# Design review: a minibinder against a DUF2199 domain-containing protein

The target is a DUF2199 domain-containing protein from Hymenobacteraceae, possibly a single domain of it: MCFGADFPDFYFSVPPAERTKRVELTRDLCVVDEEHFFIRARIEIPVHDSFEPLCWNVWTSLSETNFIRANEVWNEPDRVNEPPYFGWLQTVIPGYADTLNIRTLVHTQPVGTIPRVEVIEANHPLTLDQQHGISMDRVIELVTPLLH

The starting design is a minibinder of 94 residues: MRRRRRRIMKILEIKKGENEVKAKVEFDSGEVKDLTFDLNIPSPPGKEKYTKEEKYANLQDAYASLRAQGIKEYTHDDGDELAKQVAEELKKQE

Co-folded model of the target and the binder:
Amino acid sequence: MCFGADFPDFYFSVPPAERTKRVELTRDLCVVDEEHFFIRARIEIPVHDSFEPLCWNVWTSLSETNFIRANEVWNEPDRVNEPPYFGWLQTVIPGYADTLNIRTLVHTQPVGTIPRVEVIEANHPLTLDQQHGISMDRVIELVTPLLH
Amino acid sequence: MRRRRRRIMKILEIKKGENEVKAKVEFDSGEVKDLTFDLNIPSPPGKEKYTKEEKYANLQDAYASLRAQGIKEYTHDDGDELAKQVAEELKKQE
């Protein structure tokens, strides 16, 4: 089960009329003002007594250097050996407060799979839930409001 | 949450470059590594850009640098502590 954001939150700071000029956007990558760099990725939260995690498609920022590197290796089978990249979370996750600009590590996955996000913001509920897992009852609580 | 006790990391040498900091670090195991900390860490989107001093105090990629160098037994807290030590040592060189 996976929910998603189609844009990094910073994208919405750009007025719609200006986006064609200021934003370069693909399914997986976004650049704003040639200065802000973002990648689409996935947070997985373990679910107790389930083989399947709760998933969120999210966006994180990257440094220009790491963004360029991610593009350089985009189709290289050896990209699984990339070190993790630091990034700021750019997705509001319903059911969690204050998720914008929390600290993450972005882990490159095999070609054809978007990166996995490790949340590393100390003491944040999302960090703790990713580390410890959540109950199925908590999953239902989180996702029921989203089904409309 | 890691139950491992926090490891002592010592900075043996440090050199400030234009867009990076290089440090020779000794871990409590006795292992010595040359690390490079990238100062081009992005500021949080929508926030004021970090000053150079703030970048030193917020080397948020220190943990990523440890992971990139194959040093996996250390925690996020160890990376934060190393970043603080780097920032403190750089202030002494002013």
């Amino acid at each position: 089960m996976c929910f998603g954001a189609d844009f990094p939150d910073f994208y919405f700071s750009v007025p719609p009329a200006e986006r064609t000029k200021r934003v370069e956007l693909t399914r997986d990558l976004c650049v704003v003002d040639e200065e802000h760099f973002f990648i689409r990725a996935r947070i997985e939260i373990p679910v107790h007594d389930s083989f399947e995690p709760l998933c969120w498609n999210v966006w994180t920022s990257l440094s220009e250097t790491n963004f360029i590197r991610a593009n350089e290796v985009w189709n290289e089978p050896d990209r699984v050996n990339e070190p993790p990249y630091f990034g700021w979370l750019q997705t509001v996750i319903p059911g969690y407060a204050d998720t914008l600009n929390i600290r993450t590590l972005v882990h490159t996955q095999p070609v054809g799979t978007i990166p996995r996000v490790e949340v590393i913001e100390a003491n944040h509920p999302l960090t703790l839930d990713q580390q410890h897992g959540i109950s199925m009852d908590r999953v239902i609580e989180l996702v029921t409001p989203l089904l409309h | 949450m890691r139950r491992r006790r926090r490891r002592i990391m010592k900075i043996l040498e440090i050199k400030k470059g234009e867009n990076e900091v290089k440090a020779k670090v000794e871990f409590d195991s006795g292992e010595v590594k040359d690390l490079t900390f990238d100062l081009n860490i992005p500021s949080p989107p929508g926030k004021e850009k970090y000053t150079k001093e703030e970048k030193y105090a917020n080397l948020q990629d220190a943990y990523a640098s440890l992971r990139a160098q194959g040093i996996k037994e250390y925690t996020h807290d160890d990376g934060d502590e190393l970043a603080k030590q780097v920032a403190e040592e750089l202030k002494k060189q002013e």

The site centers on strands of the target that present aromatic F86 and W88, polar S61 and N101, hydrophobic L105, and charged R103 and E118. Target loops contribute S63, P84, I120 and A122, while F10 and T65 sit in helices.

The starting binder meets this surface mainly through a loop. Its I41 rests on target F86, P42 lies against S63 and makes a backbone hydrogen bond to W88, and P44 contacts W88 and N101. Binder P45 nestles among target F10, F38, S61, W88 and Q90, with a backbone hydrogen bond to N101. Further along the binder, D61 touches target F86, and R67 in helix 2 forms a salt bridge with target E118.

All structures and outcomes here are computed, by predicting each complex and scoring its interface, and none is measured. Each mutant is built on the reference, the best design up to that point, and compared with it.

## Helix 2 and the binder's loops

The first mutant, N40Q with R67A, is inferior to the starting design by the score. In the reference, loop residue N40 only brushes target S63, while R67 pairs with target E118. The mutant cannot be placed reliably on the target, so its contacts are unknown. Alanine has neither the reach nor the charge for a salt bridge, which makes R67A a plausible cause, though N40Q may contribute. Neither mutation is kept.

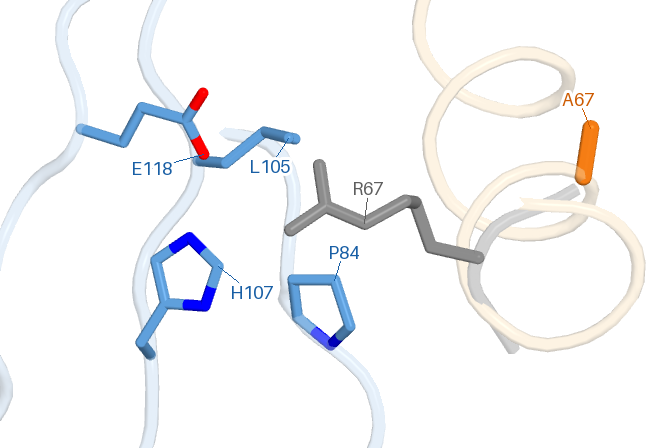
R67A, with the mutant overlaid on the reference pose near target P84, L105, H107 and E118; the old side chain is gray, the new one orange and the target's residues blue. Only one of the repeated predictions is pictured each time, with dashes for its possible hydrogen bonds; a bond that most other predictions lack is treated as absent in the text.

Q60F is computed to be favorable. The glutamine at this loop position grazes target R103, and the phenylalanine finds no lasting partner on the target. Elsewhere, binder A68 in helix 2 comes to rest against target L105. The benefit may therefore be indirect, perhaps a shift in how the helix sits, since the ring's own contacts do not explain it. This mutant becomes the reference.

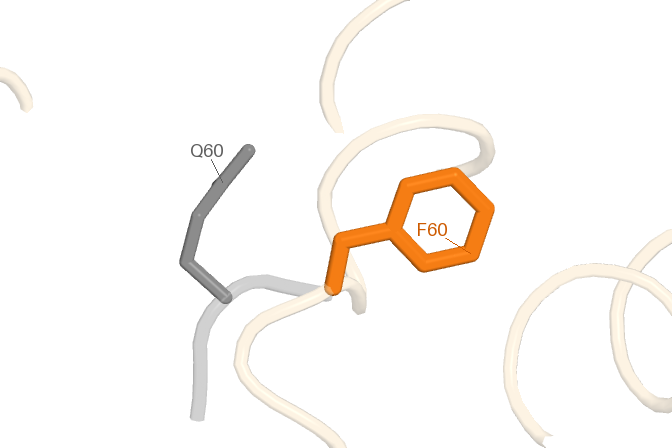
Q60F, with the earlier binder overlaid on the new pose and no target residue near enough to be drawn.

Adding P44N and Y50Q gives a design that is superior by the score. Binder N44 lies against target W88 and N101, as the proline does. Y50, also in a loop, is by now only marginally in touch with W88, and Q50 has no stable contact. The larger changes occur around them: binder N40 gains packing and a hydrogen bond with target T65, I41 gains W88, and P45 gives up S61, W88 and Q90. Removing a proline frees the backbone, which may let the loop settle toward T65, although the two mutations are not separated. Both are carried forward.

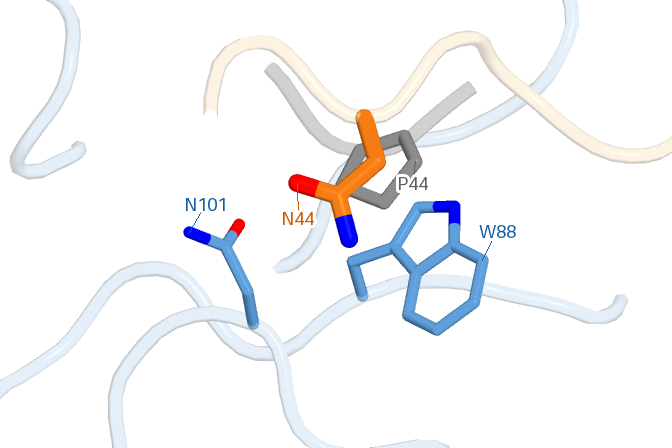
P44N beside target W88 and N101.

R67H together with H76I is computed to be strongly unfavorable. In the reference, R67 holds its salt bridge to target E118, while H76 in helix 3 hydrogen bonds to the backbone of target I120 and leans on A122. The prediction yields no trustworthy arrangement for the mutant. Histidine is shorter than arginine and mostly neutral, and an isoleucine side chain cannot hydrogen bond, so either polar link could be the costly loss. The reference stands.

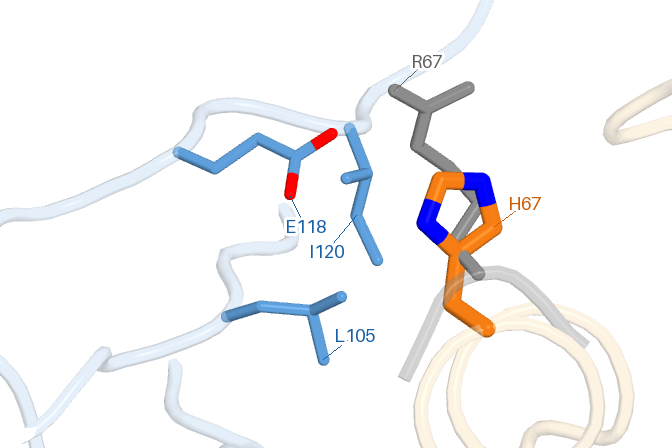
R67H with target L105, E118 and I120.

## The loop over target F86 and W88

The mutant carrying N40Q and P42A is far inferior by the score. Binder N40 now contacts target S63 and T65, with a hydrogen bond to the latter. P42 is surrounded by target S61, L62, S63, F86 and W88, and its backbone bonds to W88. The mutant's position is uncertain. Alanine would fill less of this space and loosen the backbone, while glutamine's extra carbon could misalign the bond to T65. Both mutations are dropped.

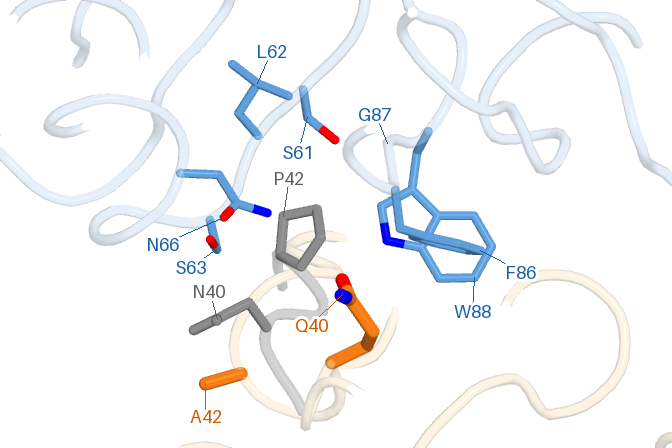
P42A and N40Q, superimposed on the reference pose, among target S61, L62, S63, N66, F86, G87 and W88.

Pairing P42I with D61R is also computed to be highly unfavorable, and the reference is unchanged. Besides the proline against W88, this replaces loop residue D61, which in the reference lies on target F86 and forms a salt bridge with R103. No dependable complex emerges. Arginine would put a positive charge beside R103, and isoleucine, though hydrophobic, lacks the ring that restrains proline's backbone. Either could account for the result.

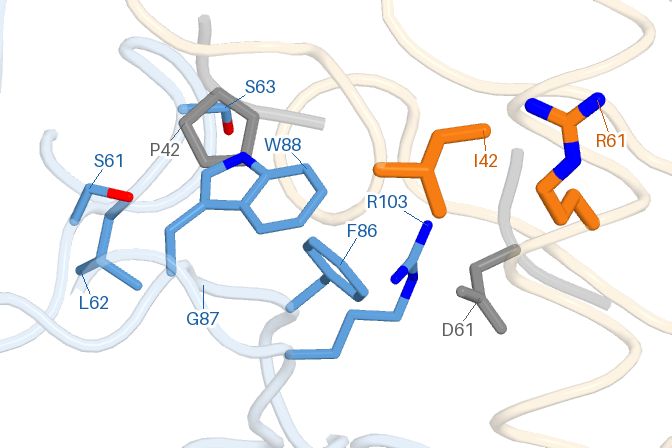
P42I and D61R, placed on the reference pose, with target S61, L62, S63, F86, G87, W88 and R103.

P42A with S43T again comes out far inferior by the score and is not retained. Binder S43 makes only glancing contact with target H36 and W88, in contrast to the closely enclosed P42, and the mutant has no reliable placement. Alanine at 42 has now fared badly with different partners, which points toward the lost proline without isolating it.

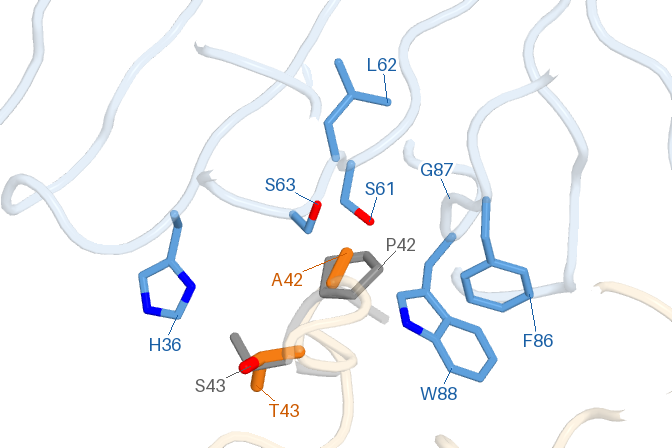
P42A and S43T near target H36, S61, L62, S63, F86, G87 and W88.

The combination of P45M and H76W is computed to be very unfavorable. In the reference, loop residue P45 touches target F10, and H76 engages I120 and A122. Where the new side chains go is unclear, because the binder is not docked with confidence. Methionine may make the loop too flexible, or tryptophan may be too bulky for the histidine's place. Neither is adopted.

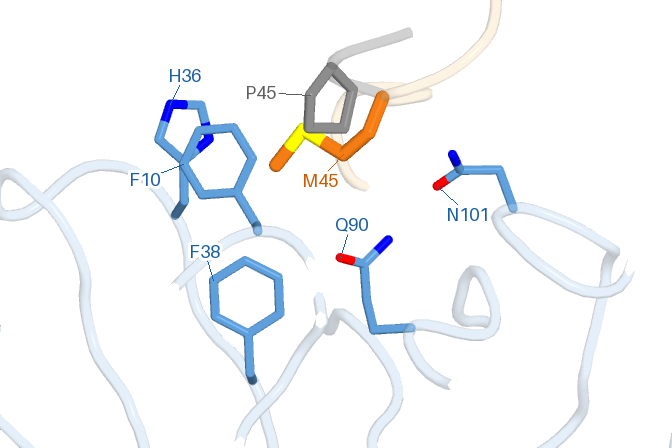
P45M with target F10, H36, F38, Q90 and N101.

By the score, N19D with P42R is greatly inferior, so the reference holds. Binder N19, in another loop, just skims target T65, whereas P42 sits in the middle of the contact around F86 and W88. The mutant's contacts cannot be read from its uncertain model. A long, charged arginine seems poorly suited to a spot fitted by a compact ring, though a cost from N19D is not excluded.

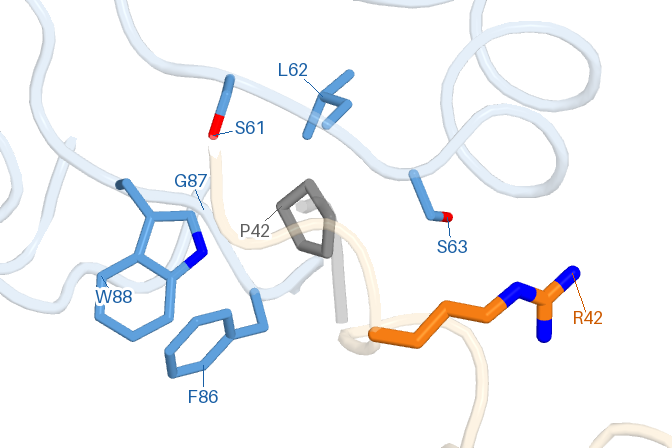
P42R, overlaid on the reference pose, among target S61, L62, S63, F86, G87 and W88.

## The flanks near target H36, P84 and A122

S43I with H76F is computed to be unfavorable. Binder I43 packs against target E35 and H36, more contact than serine makes. F76, however, has no equivalent of histidine's hydrogen bond to the I120 backbone and scarcely reaches A122. The loss at helix 3 may outweigh the added loop contact, or the branched isoleucine may itself strain the loop. The pair is set aside.

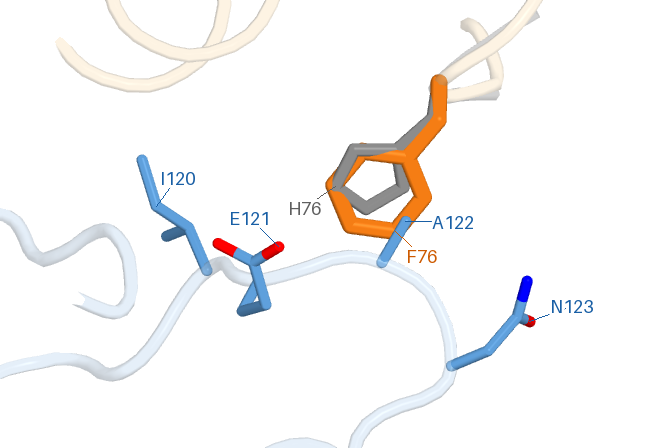
H76F next to target I120, E121, A122 and N123.

The I41M and A68W mutant is inferior by a wide margin in the score and is discarded. In the reference, I41 lies across target F86 and W88, and A68 in helix 2 sits against P84. The prediction does not settle on a binding mode for the mutant. Tryptophan could force the helix away where alanine allows a close approach, and flexible methionine could fit the aromatic rings less snugly.

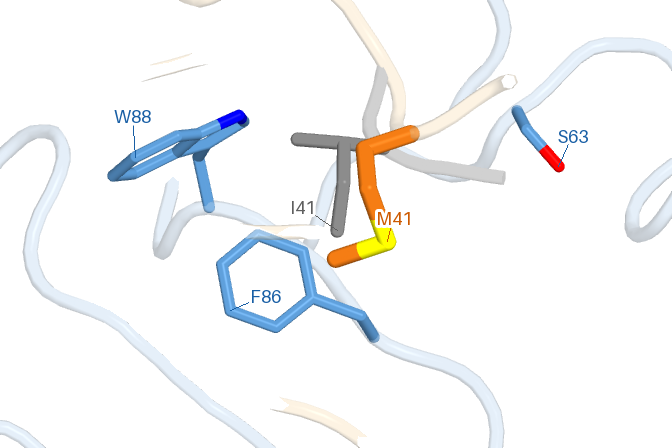
I41M with target S63, F86 and W88.

S43Y combined with H76K is computed to be favorable. Binder Y43 packs against target H36, offering a broad ring where serine hardly touches. K76 gives up the hydrogen bond to I120 but keeps A122 and lies along R103, despite their like charges. In addition, binder D61 gains packing with target R103, R67 with I120, and A68 with L105, while P45 loses F10. The wider packing plausibly outweighs the repulsion, which the acidic D61 may soften. Neither mutation can be credited alone, and both enter the reference.

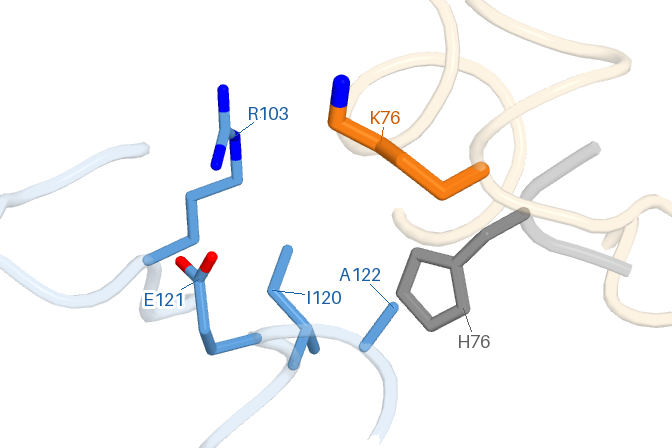
H76K beside target R103, I120, E121 and A122.

## The loop at target N101 and positions outside the contact

N44P with I71E is far inferior by the score and is not carried forward. The restored proline touches target W88 and N101, just as asparagine does, and loop position 71 has no steady partner in either form. Binder P45 regains target F10, F38 and S61, but N40 loses S63 and T65, including its hydrogen bond. This roughly reverses the shift seen with P44N and Y50Q, suggesting that the loop does better when seated toward T65. An indirect effect of the new charge at 71 remains possible.

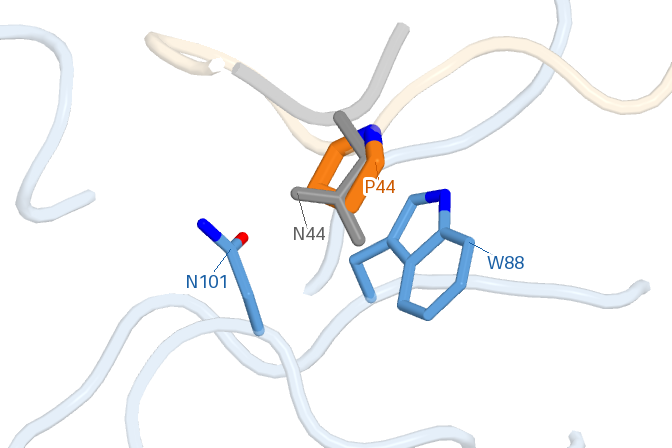
N44P against target W88 and N101.

D28E with E48K leaves the score essentially unchanged. Neither of these binder loop positions holds a contact with the target before or after, which is consistent with even a charge reversal making little difference. The reference keeps D28 and E48.

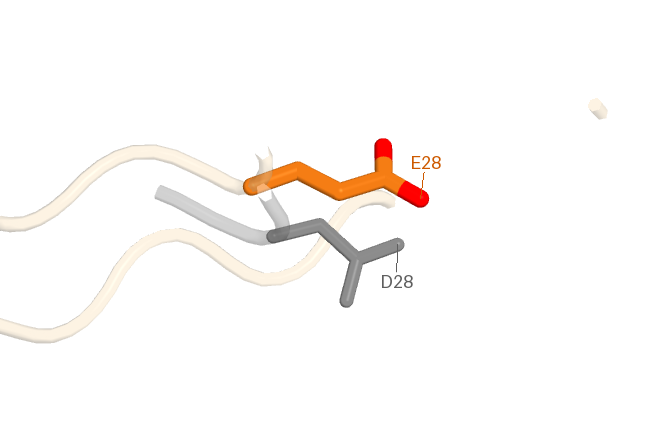
D28E, with no target residue close enough to appear.

## The contact with target E118 and I120

Y63L with K72R is computed to be unfavorable. In helix 2, Y63 rests on target I120 and hydrogen bonds to its backbone, whereas leucine has no hydroxyl and only grazes that residue. Loop residue K72 has no stable contact, and R72 forms a salt bridge with target E118. Meanwhile binder R67 loses both E118 and I120, and D61 loses its packing with R103. The new bridge thus appears to replace an existing one while surrounding contacts erode. Neither mutation is kept.

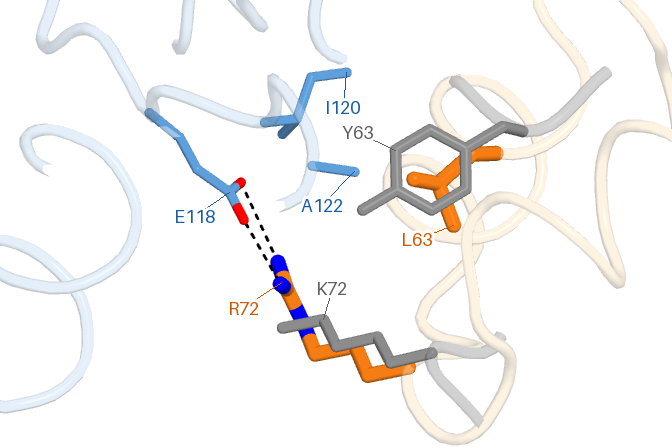
Y63L and K72R with target E118, I120 and A122.

## The whole interface

The best design carries S43Y, P44N, Y50Q, Q60F and H76K. It is far superior to the start by the score, and its interface is predicted with confidence.

Its sequence is: MRRRRRRIMKILEIKKGENEVKAKVEFDSGEVKDLTFDLNIPYNPGKEKQTKEEKYANLFDAYASLRAQGIKEYTKDDGDELAKQVAEELKKQE

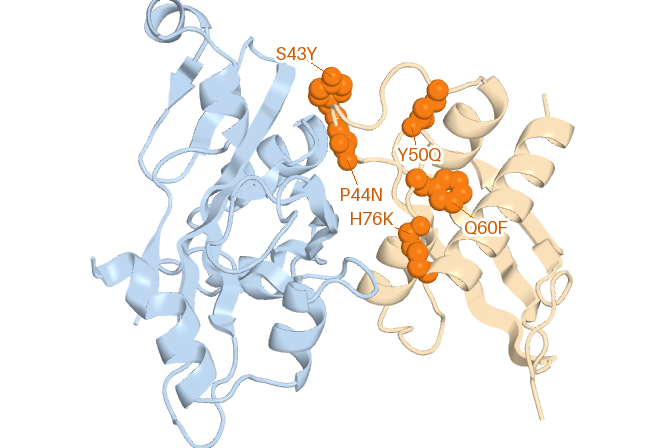
The final complex, with the target pale blue, the binder pale orange and the side chains that differ from the start shown as orange spheres.

The predictions favor a binder loop fitted closely over target F86 and W88, with hydrophobic I41 and a proline at 42. Every replacement of that proline fares badly, although each comes with a second mutation. Around this core, the preferred loop has a short amide at 40 for target T65, a tyrosine at 43 against H36, and asparagine rather than proline at 44.

Across the rest of the site, the models favor an acidic binder residue at 61 for target R103, a tyrosine at 63 for the I120 backbone, an arginine at 67 for E118, and a small side chain at 68 against P84 and L105. At 76, histidine and lysine appear in the better designs, while isoleucine, phenylalanine and tryptophan appear only in inferior pairs. Phenylalanine at 60 helps without a steady contact of its own. The predictions argue against bulk at 68, positive charge at 42 or 61, and new contacts that come at the expense of those made by binder N40, Y63 and R67.